# Mutating a minibinder against a thioredoxin-like protein from Chloroflexota

The starting design is an 83-residue helical minibinder, set against a thioredoxin-like fold domain-containing protein from Chloroflexota. All complexes here are predicted structures, and every effect on binding is computed from their interfaces rather than measured.

Target sequence: MIDLKILGYQSAQRYAVRQTVVAAERVFKNEHPDLKIVITELKDWVKIEQYTPVLSAPSLVVNEKLVCVGRFPSRDEVLGWLRSAVID

Starting design: MISPSKFYDKVKKRFPNPKSKEFYDEFKETLDYLIKQNGGEEPDLEELAFMALIEAIGQVYFGGDDDDDEEFEEAVDELMEED

This is the structural model for those sequences.
């Protein structure tokens, strides 16, 4: 199981990142059809602060590791982070 | 999947009001920021354009307020549907 959290204070930021994440998930699932990916969105500043300083959004966390800070990730980046999570 | 140019046109039809210049300005500012942040590699401009369009809709027509997540997502989902 891979746990992916999308951190963002605004709906537009979370929505945009989610589109990229879902696109990467499609490619990743072709490679690892048995692996479950759980996607969660966090909008509460208290919860977001546990991973990154305030005003560092959007951000992305994969298996409790902050992989993308204060910017929109690309599809290829998300795919790479998912592949790395398989190796652990 | 809908193209960014078709998506842009659908936004203009959905919100045909005096904010269209504000939307265009916000979209261009966000897109320029995203291209710069991409680090000079050949970017996937369609991906960046989608992100910039979504961000601009939120800022201009929804005020950036996260209390309207459901309304925002329903509106954007409808715009992203191919006809």
């Amino acid at each position: 199981m891979i746990d992916l959290k999308i951190l963002g204070y605004q709906s537009a930021q979370r929505y945009a990142v989610r589109q990229t994440v879902v696109a990467a998930e499609r490619v990743f699932k072709n490679e690892h059809p048995d692996l479950k990916i759980v996607i969660t969105e966090l909008k509460d500043w208290v919860k977001i602060e546990q991973y990154t300083p305030v005003l560092s959004a959007p951000s992305l966390v994969v298996n409790e590791k902050l992989v993308c800070v204060g910017r929109f990730p690309s599809r290829d980046e998300v795919l790479g982070w998912l592949r790395s999570a398989v190796i652990d | 999947m809908i193209s960014p140019s078709k998506f842009y046109d659908k936004v203009k039809k959905r919100f045909p009001n005096p904010k269209s210049k504000e939307f265009y300005d916000e979209f261009k500012e966000t897109l320029d920021y995203l291209i710069k942040q991409n680090g000079g590699e050949e970017p996937d401009l369609e991906e960046l354009a989608f992100m910039a369009l979504i961000e601009a809709i939120g800022q201009v027509y929804f005020g950036g307020d996260d209390d309207d997540d459901e309304e925002f997502e329903e509106a954007v989902d409808e715009l992203m549907e191919e006809d």

The binder's second helix rests Leu34 on target Phe72 and Gln37 on target Arg71. Its third helix lays Met51 and Ile54 along the target helix that carries Ala12, Tyr15, Ala16 and Thr20, while its fourth gathers around target Tyr15. Acidic binder side chains meet target Arg14, Arg18, Lys43 and Arg75. The target and the binder each have a Phe72.

## Round 1: glutamate 47 to aspartate

Binder Glu47, in the third helix, hydrogen-bonds to the backbone of target Arg75. Shortening it is predicted to be harmless but no help, and the starting design stays. Asp47 forms a salt bridge with the same arginine, so one polar contact seems to replace another.

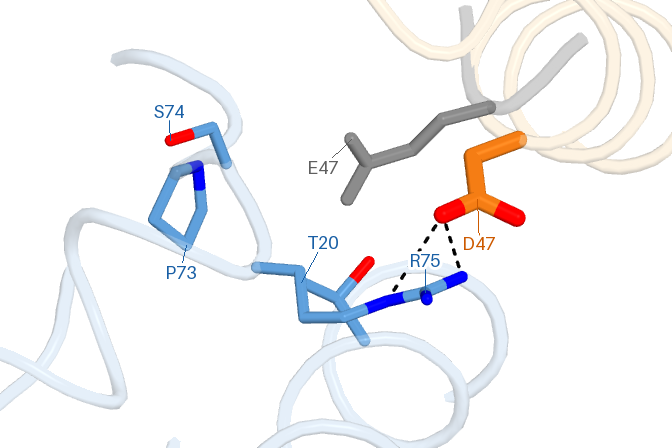
Glutamate 47 to aspartate near target Pro73, Ser74 and Arg75, with the old side chain gray, the new one orange and target residues blue. These views use one predicted model apiece and draw its polar contacts as dashes; the text follows the consensus of the predictions, so the two can differ.

## Round 2: aspartate 65 to leucine, phenylalanine 72 to histidine

Binder Asp65 is a loop residue without a regular partner, while binder Phe72, in the fourth helix, lies against target Ser11, Ala12 and Tyr15. Predicted binding is far weaker, and the pair is dropped. No reliable complex emerges. A polar imidazole may suit this patch less well than a phenyl ring, though the mutations cannot be separated.

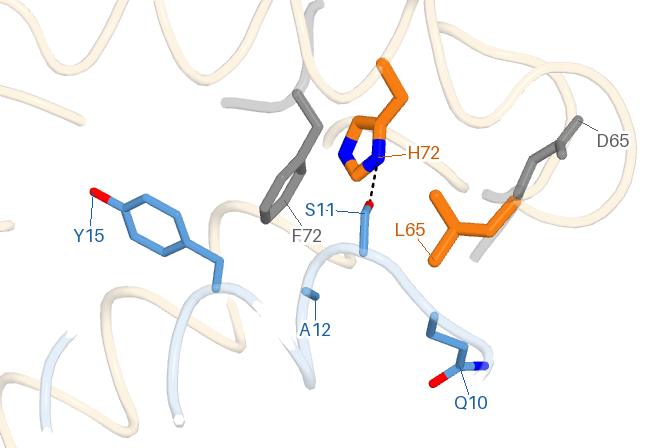
Phenylalanine 72 to histidine and aspartate 65 to leucine, with target Gln10, Ser11, Ala12 and Tyr15.

## Round 3: glutamate 73 to histidine

Binder Glu73, in the fourth helix, leans on target Tyr15 and pairs with target Arg18, but also sits near the like-charged target Glu41. Predicted affinity decreases, so glutamate stays. The variant's placement is too uncertain to read contacts from; a rigid ring may fit poorly between the tyrosine and the arginine.

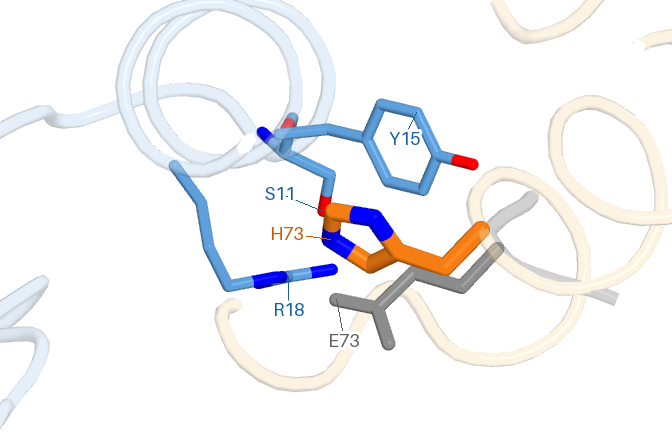
Glutamate 73 to histidine, overlaid on the earlier design's pose, with target Ser11, Tyr15 and Arg18.

## Round 4: glutamate 55 to methionine

From the third helix, binder Glu55 only grazes target Gln10, Ala12, Gln13 and Phe72. Predicted binding is stronger, and this becomes the best design so far. Met55 settles against target Ala12, Gln13 and Phe72. A nonpolar side chain probably covers this surface better than a carboxylate with no positive partner.

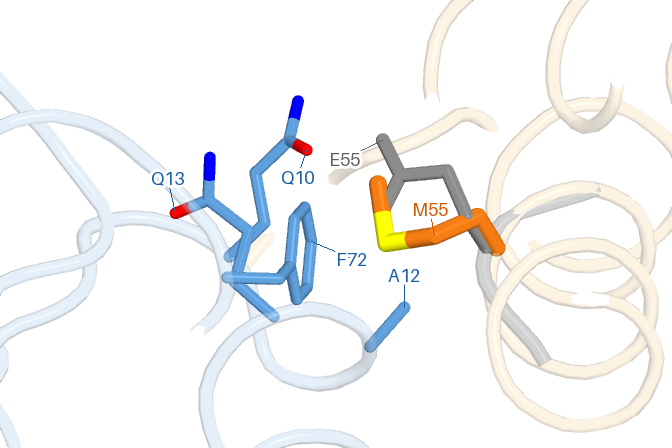
Glutamate 55 to methionine, with target Gln10, Ala12, Gln13 and Phe72.

## Round 5: leucine 34 to asparagine

Binder Leu34 rests on target Phe72. Predicted affinity is about the same, and the mutation is not kept. Asn34 hardly reaches the ring, but binder Glu47 gains contact with target Ser74 and binder Met51 with target Ala16, which may offset the loss.

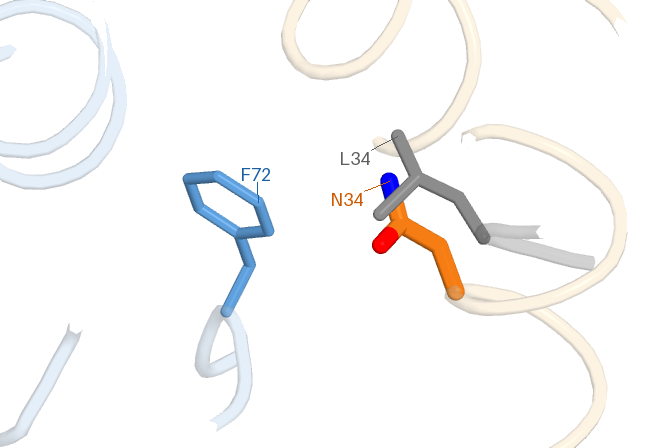
Leucine 34 to asparagine beside target Phe72.

## Round 6: glycine 64 to glutamate

Binder Gly64, in a loop, brushes target Gln10. The change is predicted to be harmless, with no clear gain, so glycine stays. Glu64 hydrogen-bonds to target Gln10 through backbone, which suggests the added side chain contributes little.

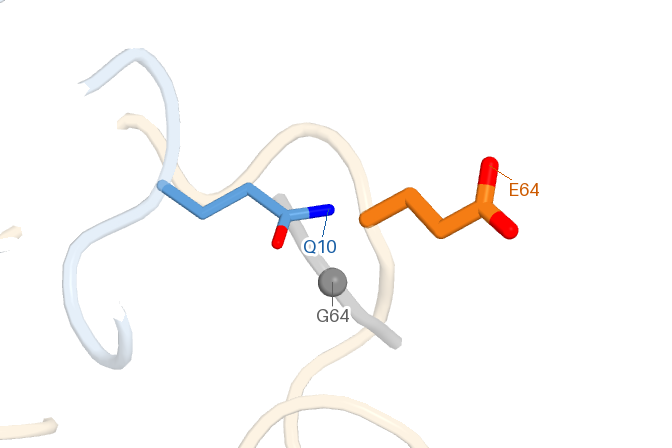
Glycine 64 to glutamate beside target Gln10.

## Round 7: methionine 55 to valine

Binder Met55 covers target Ala12, Gln13 and Phe72. Predicted binding holds roughly level, and methionine is retained. Val55 keeps only the contact with target Phe72, while binder Gln37 gains a hydrogen bond to that residue's backbone. Nonpolar contact with the ring may matter more than reach.

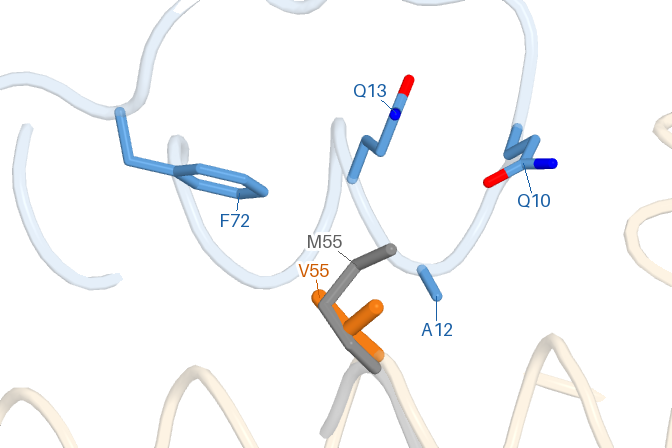
Methionine 55 to valine, with target Gln10, Ala12, Gln13 and Phe72.

## Round 8: glutamate 47 to threonine, methionine 55 to serine

Binder Glu47 holds the backbone of target Arg75, and binder Met55 lies on target Ala12, Gln13 and Phe72. Predicted affinity is much lower, and both mutations are discarded. The model finds no dependable arrangement. The tolerated aspartate and valine preserved an acid and a nonpolar group, respectively; this pair gives up both, and either loss could be responsible.

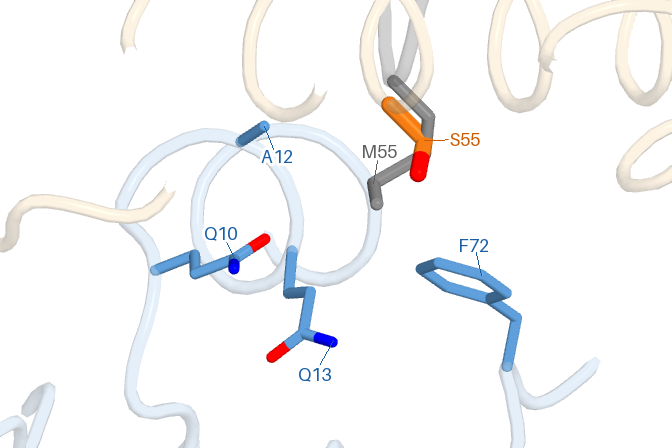
Methionine 55 to serine, with target Gln10, Ala12, Gln13 and Phe72.

## Round 9: leucine 34 to phenylalanine, glutamate 73 to glutamine

Binder Leu34 touches target Phe72, and binder Glu73 contacts target Tyr15 and Arg18, close to target Glu41. Predicted affinity is essentially unchanged, so neither is adopted. Phe34 still meets target Phe72, and Gln73 stays on target Tyr15, shedding both the salt bridge and the repulsion, which may cancel. Binder Met51 gains target Ala16, while binder Gln37 leaves target Arg71.

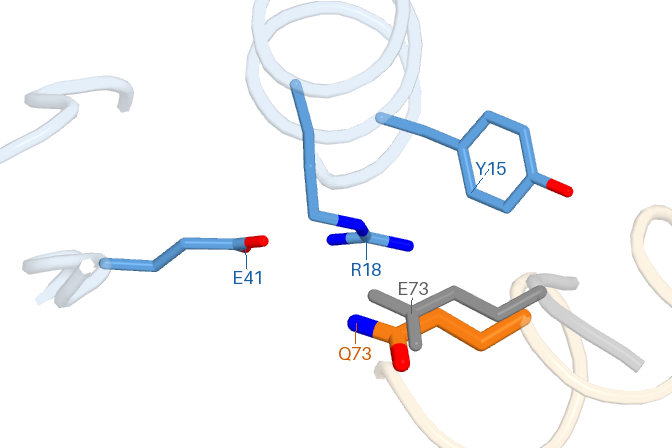
Glutamate 73 to glutamine, with target Tyr15, Arg18 and Glu41.

## Round 10: isoleucine 54 to asparagine

Binder Ile54, in the third helix, nestles among target Ala12, Tyr15 and Ala16. The mutation is predicted to be harmful and is set aside. The complex is no longer modelled with confidence. Methyl groups and an aromatic face probably offer an amide little in return for the water it must shed.

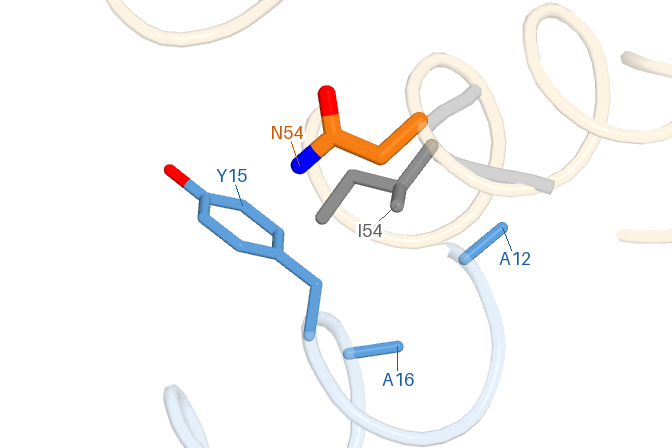
Isoleucine 54 to asparagine, with target Ala12, Tyr15 and Ala16.

## Round 11: glutamine 37 to tyrosine, methionine 55 to tyrosine

Binder Gln37 lies along target Arg71, and binder Met55 spans target Ala12, Gln13 and Phe72. Predicted binding is weaker, leaving the best design so far in place. Tyr37 scarcely meets the arginine, Tyr55 rests only on target Gln13, and binder Ile54 loses target Ala12. The rings may be too bulky for close packing, though neither is tested alone.

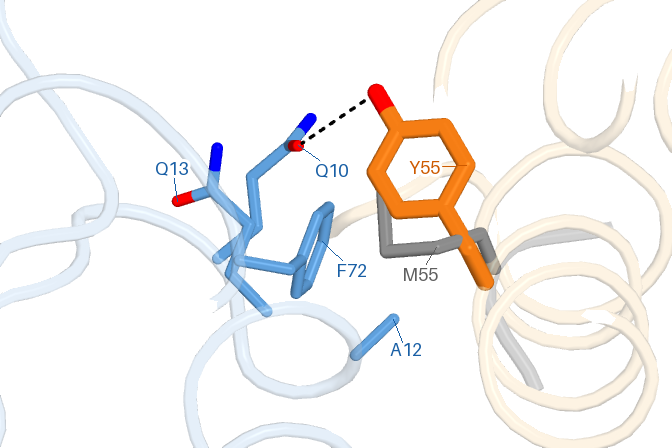
Methionine 55 to tyrosine, with target Gln10, Ala12, Gln13 and Phe72.

## Round 12: phenylalanine 72 to glutamine, aspartate 77 to serine

Binder Phe72 sits on target Ser11, Ala12 and Tyr15, and binder Asp77, further along the fourth helix, touches and hydrogen-bonds to that tyrosine. Predicted affinity decreases sharply, and the pair is rejected. No trustworthy structure results, plausibly because both mutations disturb the surroundings of target Tyr15.

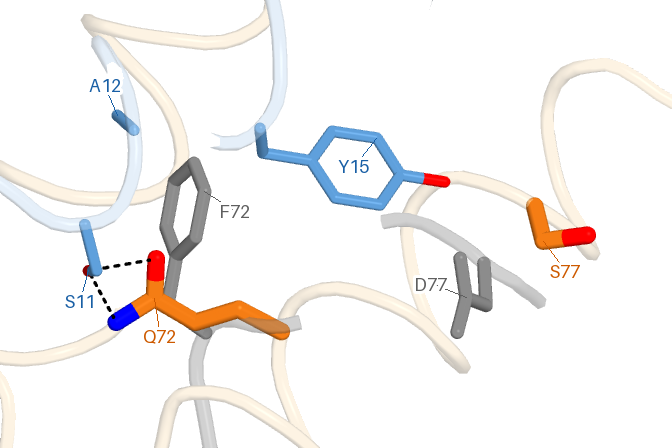
Phenylalanine 72 to glutamine and aspartate 77 to serine, with target Ser11, Ala12 and Tyr15.

## Round 13: methionine 51 to asparagine

In the best design so far, binder Met51 keeps steady contact only with target Phe72. The mutation is predicted to be helpful and is carried forward alongside Met55. Asn51 still lies against the ring, and binder Glu47 now touches target Ser74. A shorter side chain may let the helix sit closer, but the contacts do not fully explain the gain.

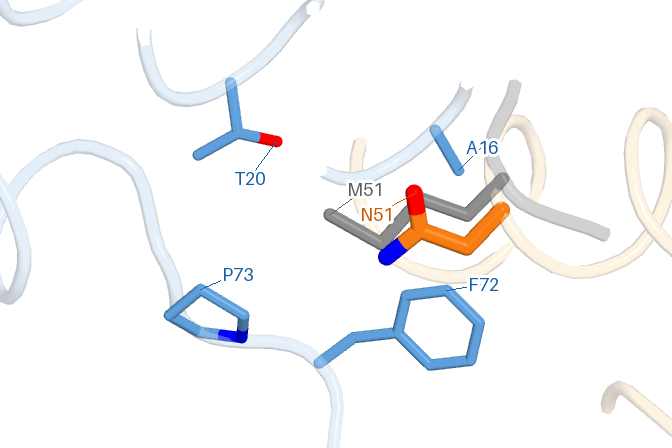
Methionine 51 to asparagine, with target Ala16, Thr20, Phe72 and Pro73.

## Round 14: glycine 58 to glutamate, phenylalanine 72 to valine

Binder Gly58, in the third helix, skims target Ala12, while binder Phe72 covers target Ser11, Ala12 and Tyr15. Predicted binding is much weaker, and neither mutation is kept. The binder has no well-defined placement. Valine may be too small to replace the ring, or glutamate may crowd the alanine.

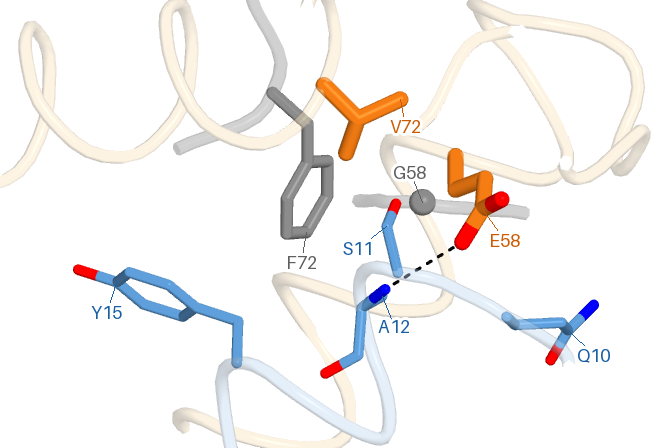
Phenylalanine 72 to valine and glycine 58 to glutamate, with target Gln10, Ser11, Ala12 and Tyr15.

## Round 15: aspartate 68 to asparagine

Binder Asp68 lies in a loop and makes no lasting contact with the target. Predicted affinity hardly moves, and aspartate stays. Asn68 comes only into glancing contact with target Ser11, so this charge seems unimportant.

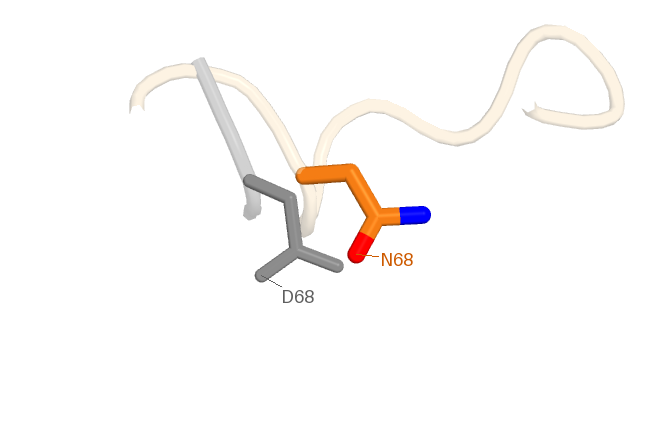
Aspartate 68 to asparagine, with no target residue near enough to draw.

## Round 16: methionine 1 to serine, glutamate 73 to asparagine

Binder Met1 has no regular target partner; binder Glu73 meets target Tyr15 and Arg18 and lies near target Glu41. Predicted affinity increases, and both mutations join the best design so far. Ser1 also lacks a partner, while Asn73 hydrogen-bonds to target Arg18. Binder Asp44 regains a salt bridge to target Arg75, binder Gly64 makes a backbone hydrogen bond with target Gln10, and binder Asp69 now sits near target Glu41.

Asn73 may engage the arginine without repelling the glutamate, something not seen with glutamine or histidine. It is the likelier cause, but is never tested alone.

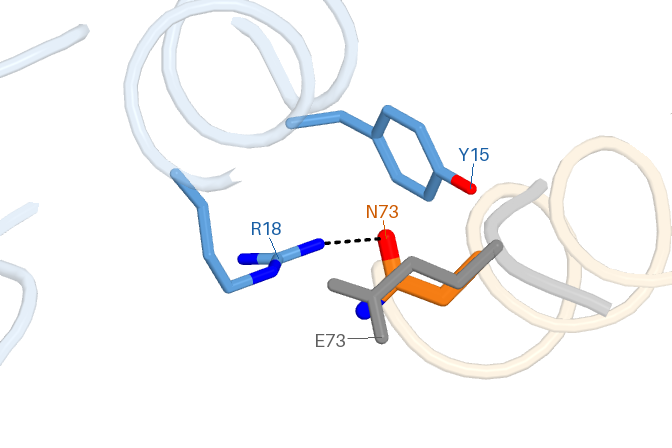
Glutamate 73 to asparagine, with target Tyr15 and Arg18.

## Round 17: aspartate 67 to serine, aspartate 69 to leucine

Binder Asp67, in a loop, makes a backbone hydrogen bond with target Lys43. Binder Asp69, in the fourth helix, hydrogen-bonds to target Ser11 and forms salt bridges with target Arg14 and Lys43, despite nearby target Glu41. Predicted affinity is far lower, and the pair is dropped.

Ser67 loses contact and Leu69 merely rests on target Ser11. The binder shifts, breaking the links from its Asp44 to target Arg75 and its Asn73 to target Arg18. Removing acids from this basic patch probably releases an anchor.

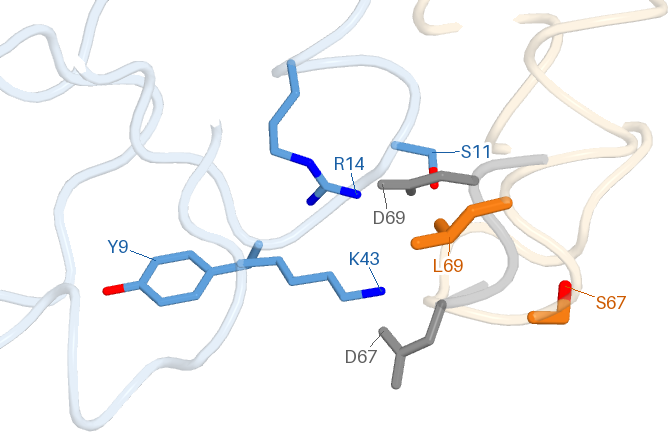
Aspartate 69 to leucine and aspartate 67 to serine, with target Tyr9, Ser11, Arg14 and Lys43.

## The final design

The best design overall comes from round 16 and carries methionine 1 to serine, methionine 51 to asparagine, glutamate 55 to methionine and glutamate 73 to asparagine. Its interface is modelled with confidence, and its predicted binding is far stronger than the starting design's.

Final design: SISPSKFYDKVKKRFPNPKSKEFYDEFKETLDYLIKQNGGEEPDLEELAFNALIMAIGQVYFGGDDDDDEEFNEAVDELMEED

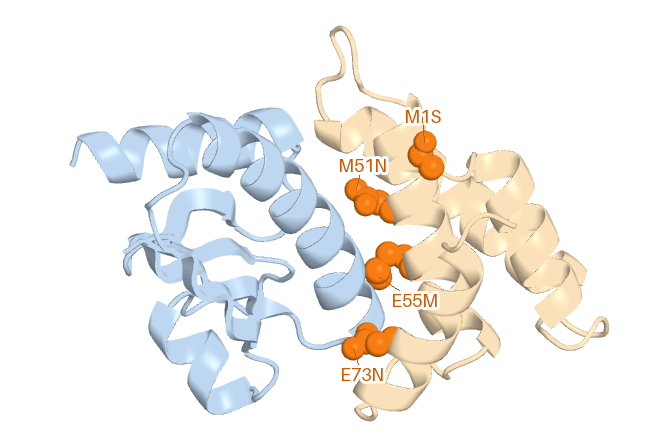
The final complex, with the target pale blue, the binder pale orange and side chains that differ from the start as orange spheres.

## What this target wants from a binder

The predictions favor nonpolar cover over target Ala12, Tyr15, Ala16 and Phe72. That means isoleucine at binder position 54, methionine or valine at 55, and phenylalanine at 72, although every loss of that ring came with a second mutation. Beside target Phe72, a compact asparagine suits binder position 51, and position 34 accepts varied side chains.

Around this core, they favor acids facing basic residues: binder Asp44 and an acid at 47 toward target Arg75, and binder Asp69 toward target Arg14 and Lys43. At binder position 73, where target Arg18 and Glu41 are both close, a short neutral amide appears to suit best. Changes at binder loop positions 64 and 68 make little predicted difference.

The predictions argue against asparagine at binder position 54 and histidine at 73. From paired mutations, and so less certainly, they also argue against serine or tyrosine at 55, a smaller or polar residue at 72, and stripping the acids from 67 and 69.